# Reviewing a minibinder against a tryptophan-rich SRPBCC surface

A tryptophan on a short helix, with other aromatic residues nearby, was the landmark of this site. The target was an SRPBCC family protein from Marmoricola endophyticus, possibly a single domain of it. All structures and binding outcomes here are computed predictions, and none came from an assay.

Target sequence: MTFAAPPEEVFDYLADPRNRPAWQTSLRAVKMLDEDGPRVGQRWRDLTWAGVRPHMRITQLQRPTLWAETGSWFGVSADLTLRFEPEGAGTAVSVEMDVRGTGPWRWPAGLADRLADGAVAGDLRRAADLLGGSSAR

Starting design: SEEEREERQREERRDVEELREELREELRDDPEELREMERFFERALADEEMREELYYFARFMIRELENN

In the 68-residue starting binder, helices 1 and 2 gathered around that tryptophan, the target's W107. Helix 3 ran across the target's W73, F74 and the loop at A50. Every swap below was made in the binder.

## 1. F57L

F57, on binder helix 3, rested against the target's W73 and P108. With F57L, predicted binding was essentially unchanged, and the swap was not kept. Leucine held both contacts and also reached W105, suggesting that a nonpolar side chain could serve here without a ring.

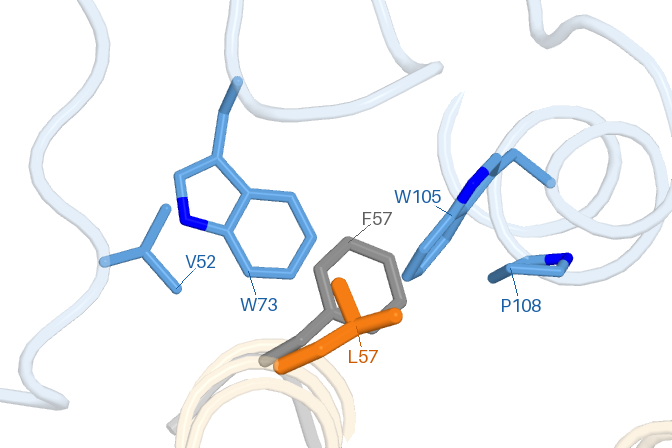
F57L near the target's V52, W73, W105 and P108, with the old side chain gray, the new one orange and target residues blue. Here and below, any dashes link polar atoms that lie close in one sampled model; only those that persist from model to model count as bonds in the text.

## 2. E22R and E33H

E22, on helix 1, grazed the target's L111, while E33, on helix 2, made a salt bridge with R106 and a hydrogen bond to W107. Following both swaps, predicted binding was reduced, and they were dropped. The variant could not be placed reliably, so its contacts were unknown. Losing the salt bridge was a plausible cause, but E22R could have contributed.

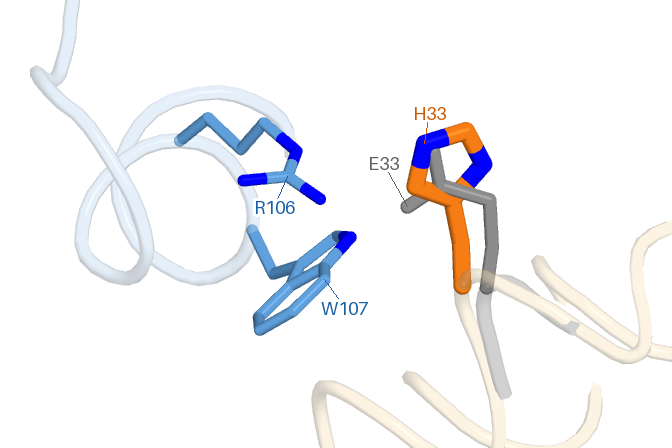
E33H near the target's R106 and W107, with the variant laid onto the earlier design's pose.

## 3. E53K

E53, on helix 3, lay against the target's W73 and F74 and hydrogen-bonded to W73. With E53K present, the modelled hold tightened, making this the best design so far. Lysine lost the hydrogen bond but touched W73, F74 and W105, while the binder's F57 gained V76 and W105. A long, positively tipped side chain probably suited these electron-rich rings better than a carboxylate.

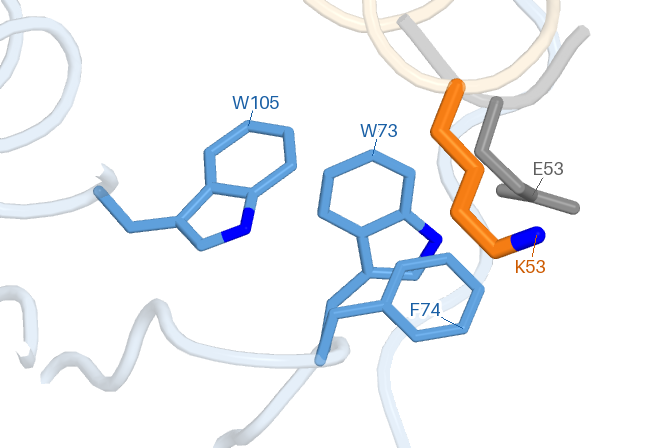
E53K among the target's W73, F74 and W105.

## 4. K53I and N68M

K53 sat among the target's W73, F74 and W105, and the binder's last residue, N68, touched A119. After both swaps, the binder was predicted to hold more loosely than the best design so far, so neither stayed. Isoleucine met the same rings and methionine moved to L115 and G118, but the binder's M50 and L54 lost W105. Lysine's charge or reach may have been missed, though the swaps were not separated.

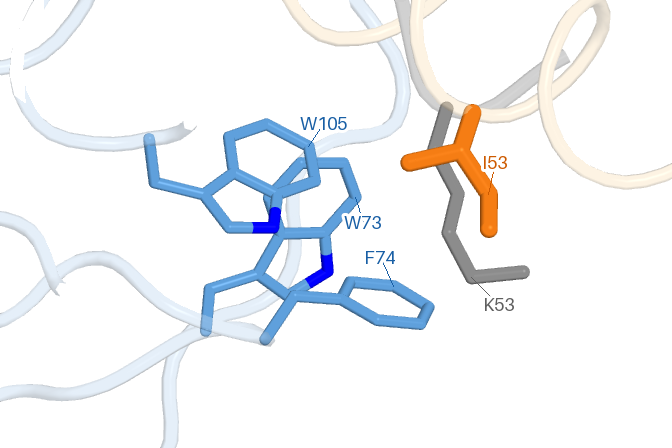
K53I beside the target's W73, F74 and W105.

## 5. Y56N

Y56, on helix 3, touched the target's loop at G51. For the Y56N variant, predicted affinity improved, and it became the best design so far. Asparagine kept that contact, and the binder's M50 picked up the target's F74. The bulky ring had apparently offered little, and a compact amide may have let the helix settle better.

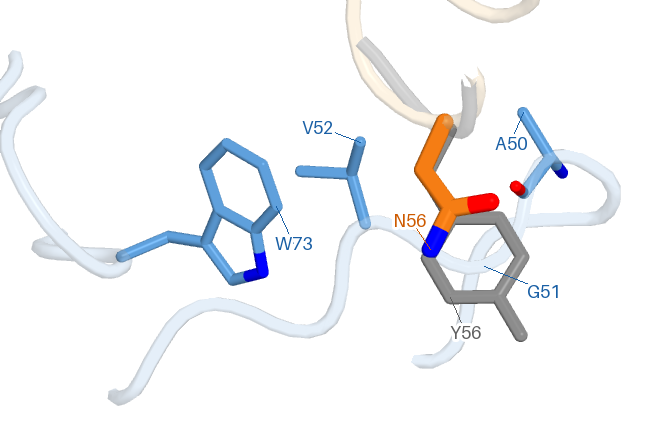
Y56N near the target's A50, G51, V52 and W73.

## 6. F57Y

F57 now nestled among the target's W73, V76, W105 and P108. For F57Y, expected binding was weaker than that of the best design so far, and phenylalanine stayed. Tyrosine hydrogen-bonded to the P108 backbone but lost V76. The binder's K53 also lost W105, and its E64 lost a hydrogen bond to the target's S26. Since leucine had been tolerated, the hydroxyl probably fitted this nonpolar pocket poorly.

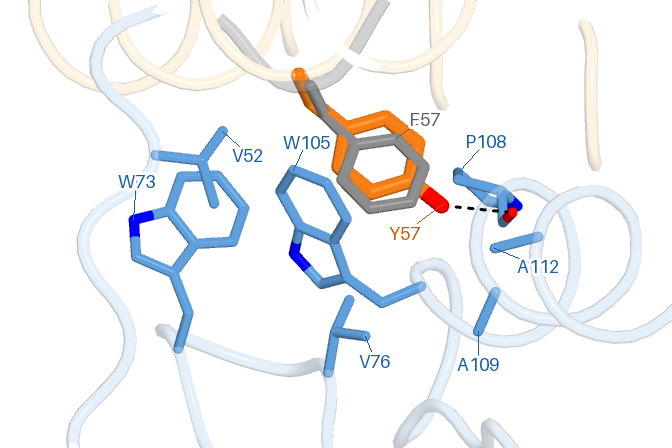
F57Y with the target's V52, W73, V76, W105, P108, A109 and A112.

## 7. E33D and M50R

E33 bonded to the target's R106 and W107, while M50, on helix 3, leaned on F74 and W105. Adding these swaps made predicted binding weaker, and both were discarded. Aspartate only brushed W107, arginine found no lasting partner, and the binder's K53 and L54 lost W105. Aspartate was probably too short and arginine too polar, but either could have caused the decline.

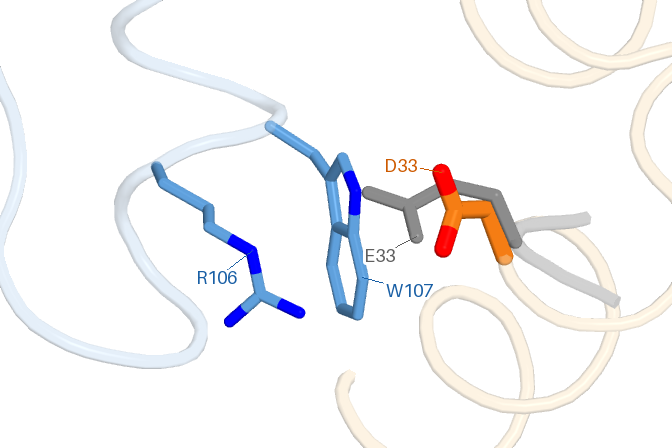
E33D near the target's R106 and W107.

## 8. R59H and R63H

On helix 3, R59 touched the target's A50 and R63 skimmed W49. Following the two swaps, computed binding was about the same, so both arginines remained. H59 still met A50, while H63 made no consistent contact. Neither arginine seemed essential along this loop.

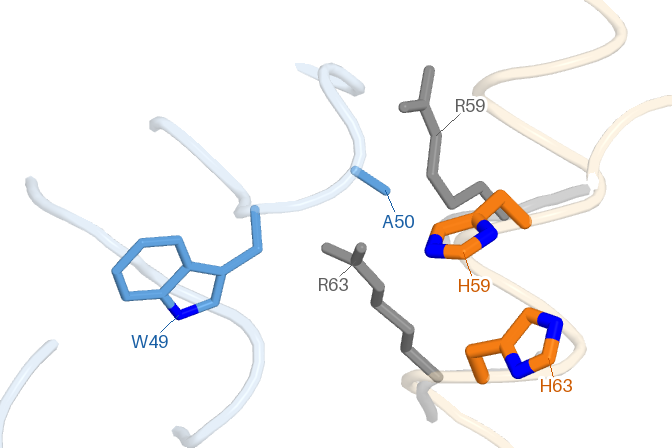
R59H and R63H beside the target's W49 and A50.

## 9. E26Y and E36R

E26, on helix 1, formed a salt bridge with the target's R114. E36, on helix 2, formed one with R106 and touched W107. With both swaps present, the predicted hold tightened, and the pair entered the best design so far.

Y26 lay across the target's G110, L111 and R114 and hydrogen-bonded to the G110 backbone. R36 kept W107 but sat near the like-charged R106. The binder's L23, L27 and F57 gained P108, W107 and A112, respectively. Broader packing may have outweighed two lost salt bridges, though neither swap was tested alone.

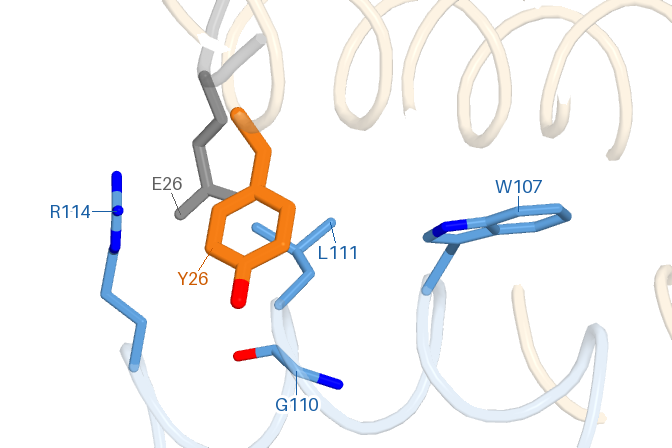
E26Y with the target's W107, G110, L111 and R114.

## 10. L19F

L19, on helix 1, made only glancing contact with the target's L111. After L19F, the binder was predicted to hold far more loosely than the best design so far, and leucine stayed. Phenylalanine pressed against L111, but the binder's Y26 lost contacts with G110 and L111, and its L23 lost P108. The ring probably crowded out useful neighbors, a loss that new contacts on the other helices did not repay.

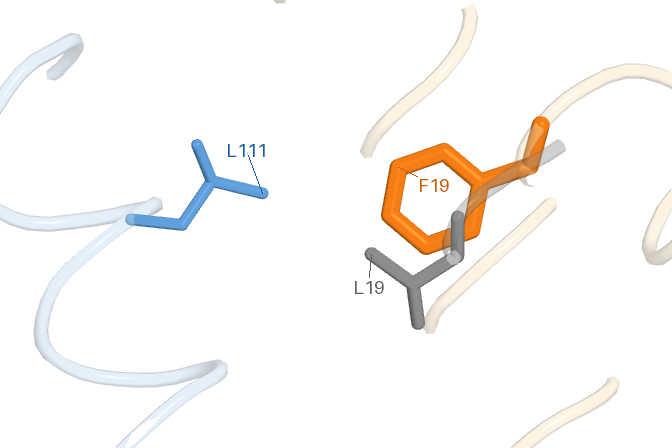
L19F next to the target's L111.

## 11. R63A

R63 by now rested on the target's W49. For the R63A variant, predicted affinity improved, giving a new best design so far. Alanine had no steady partner, so the contacts did not explain the gain. Its strong helix preference may have helped, which would fit the earlier histidine-containing variant bringing no benefit.

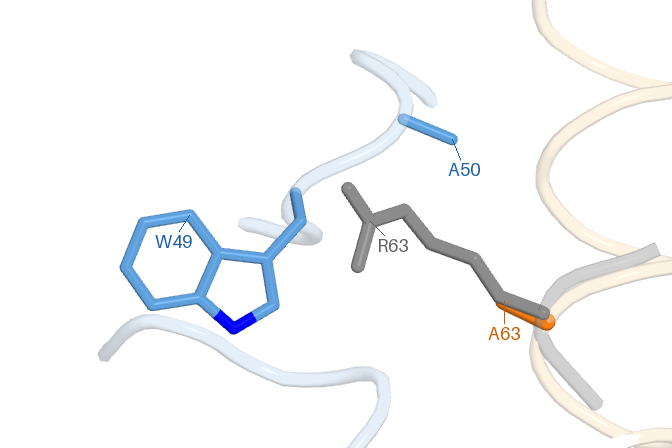
R63A near the target's W49 and A50.

## 12. Y55H and L65M

On helix 3, Y55 had no regular contact with the target, and L65 touched its L115. With these swaps, expected binding was on par with the best design so far, and they were not adopted. H55 stayed clear of the target and M65 kept L115, apparently one adequate nonpolar side chain replacing another.

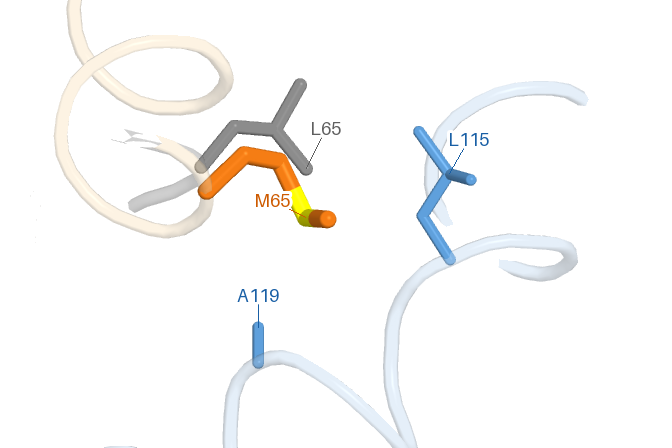
L65M with the target's L115 and A119.

## 13. N56E

N56 sat against the target's G51. Introducing N56E weakened predicted binding, so asparagine remained. Glutamate still touched G51, but the binder's F57 lost V76 and A112, and its Y26 lost the hydrogen bond to G110. Taken with the tyrosine result, this suggested a preference for a compact, uncharged residue here.

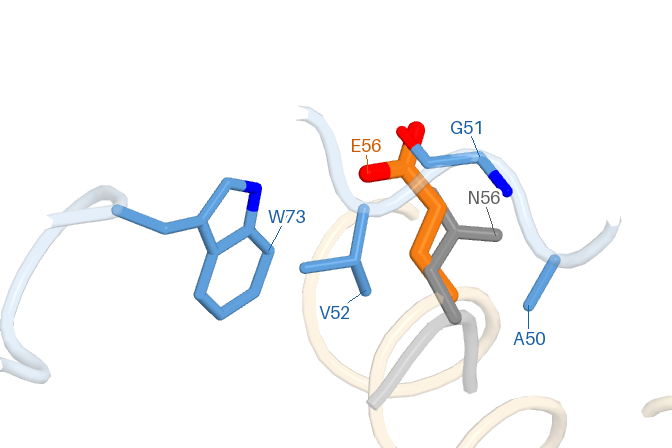
N56E near the target's A50, G51, V52 and W73.

## 14. L54V and L65M

L54, on helix 3, leaned on the target's W105, and L65 on its L115. Following both swaps, predicted binding was greatly reduced, and neither was retained. M65 kept L115, but V54 fell out of contact, and the binder's M50 also lost W105. Because L65M had been tolerated alongside Y55H, the likelier cause was valine, which is shorter and less suited to helices, although it was never tried alone.

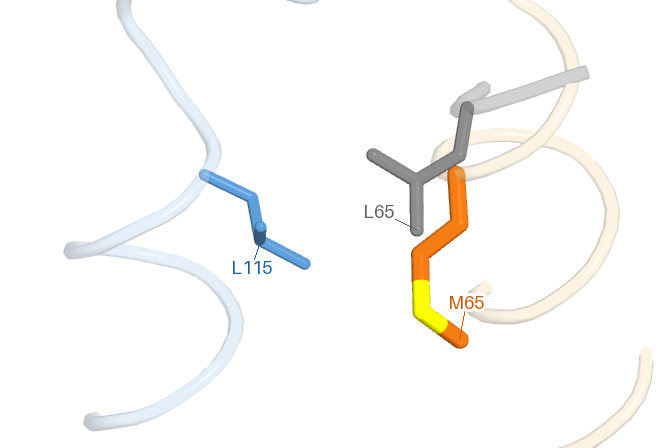
L65M beside the target's L115.

## 15. F60L

F60, on helix 3, covered the target's S26, T48 and V52. With F60L, the modelled hold stayed about level, and the swap was not carried forward. Leucine kept T48 and V52 but lost S26, while the binder's R59 gained a hydrogen bond to the W49 backbone. Nonpolar bulk seemed sufficient here.

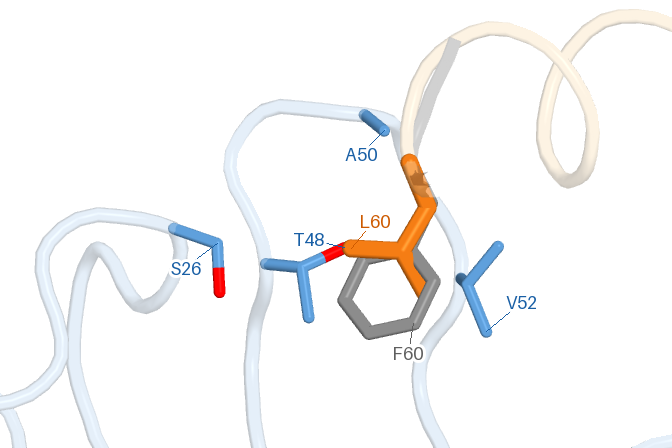
F60L with the target's S26, T48, A50 and V52.

## 16. F41V

F41, on helix 2, had no persistent contact with the target. After F41V, the predicted hold was far looser than that of the best design so far, so phenylalanine stayed. Valine made no contact either, yet the binder's L23 lost P108 and its Y26 lost the hydrogen bond to G110. The ring probably supported the binder's own fold, keeping helix 1 in position.

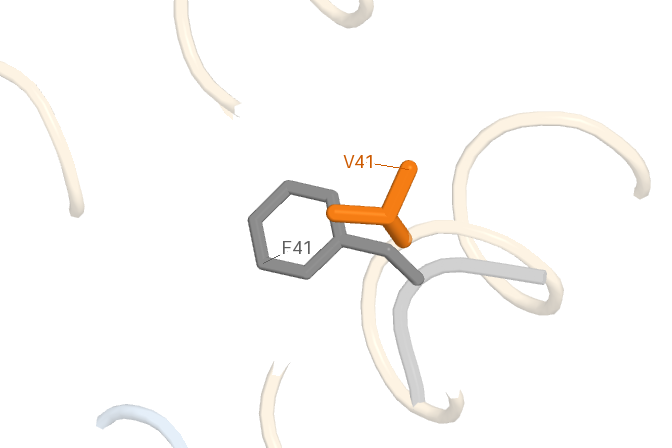
F41V, with the old binder laid onto the new pose and no target residue close enough to be drawn.

## 17. E64V

E64, on helix 3, hydrogen-bonded to the target's S26 while lying near the like-charged D123. For the E64V variant, predicted affinity declined, and glutamate was retained. Valine merely grazed A119, and the binder's F57 lost A112. The hydrogen bond and glutamate's better fit in a helix probably outweighed any repulsion.

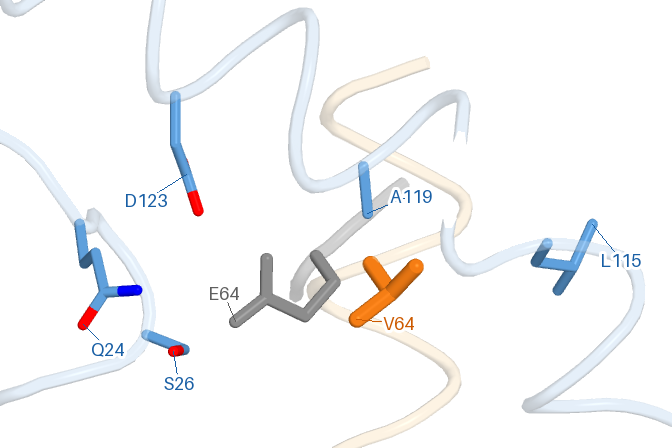
E64V among the target's Q24, S26, L115, A119 and D123.

## What this target wants from a binder

The best design overall came from variant 11 and carried E26Y, E36R, E53K, Y56N and R63A. It was predicted to bind far better than the starting design, with a confidently modelled interface.

Final design: SEEEREERQREERRDVEELREELREYLRDDPEELRRMERFFERALADEEMREKLYNFARFMIAELENN

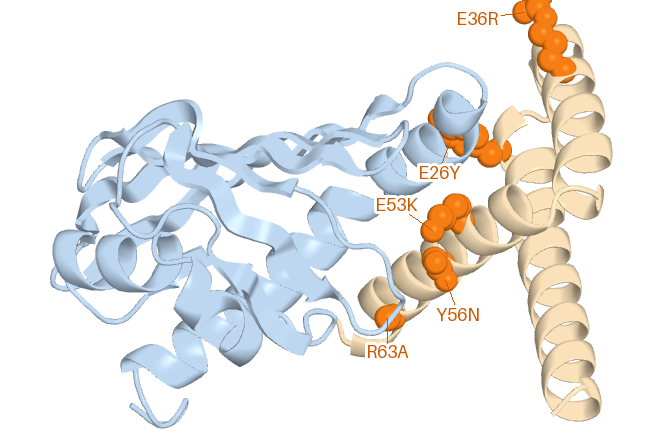
The final complex, with the target pale blue, the binder pale orange and side chains that differ from the start as orange spheres.

The predictions favored nonpolar cover around the target's W107, supplied by the binder's L23, L27, M37 and F40, with E33 bonding to both W107 and R106. Beside it, the binder's Y26 spread over the target's G110, L111 and R114, though it was only ever favored together with R36.

On binder helix 3, the predictions favored lysine at 53 against the target's aromatic cluster, with M50 and L54 on W105. Positions 57 and 60 accepted phenylalanine or leucine, while the binder's M61 and L65 covered the target's L111, A112 and L115. Compact asparagine suited position 56, alanine suited 63, and glutamate at 64 supplied a hydrogen bond to the target's S26.

The predictions argued against a ring at binder position 19, a hydroxyl at 57, tyrosine or glutamate at 56, and valine at 41 or 64. Paired swaps also cautioned against disturbing the binder's E33, M50, K53 or L54. Overall, they favored preserving the packing across all three helices, including support from residues that never touched the target.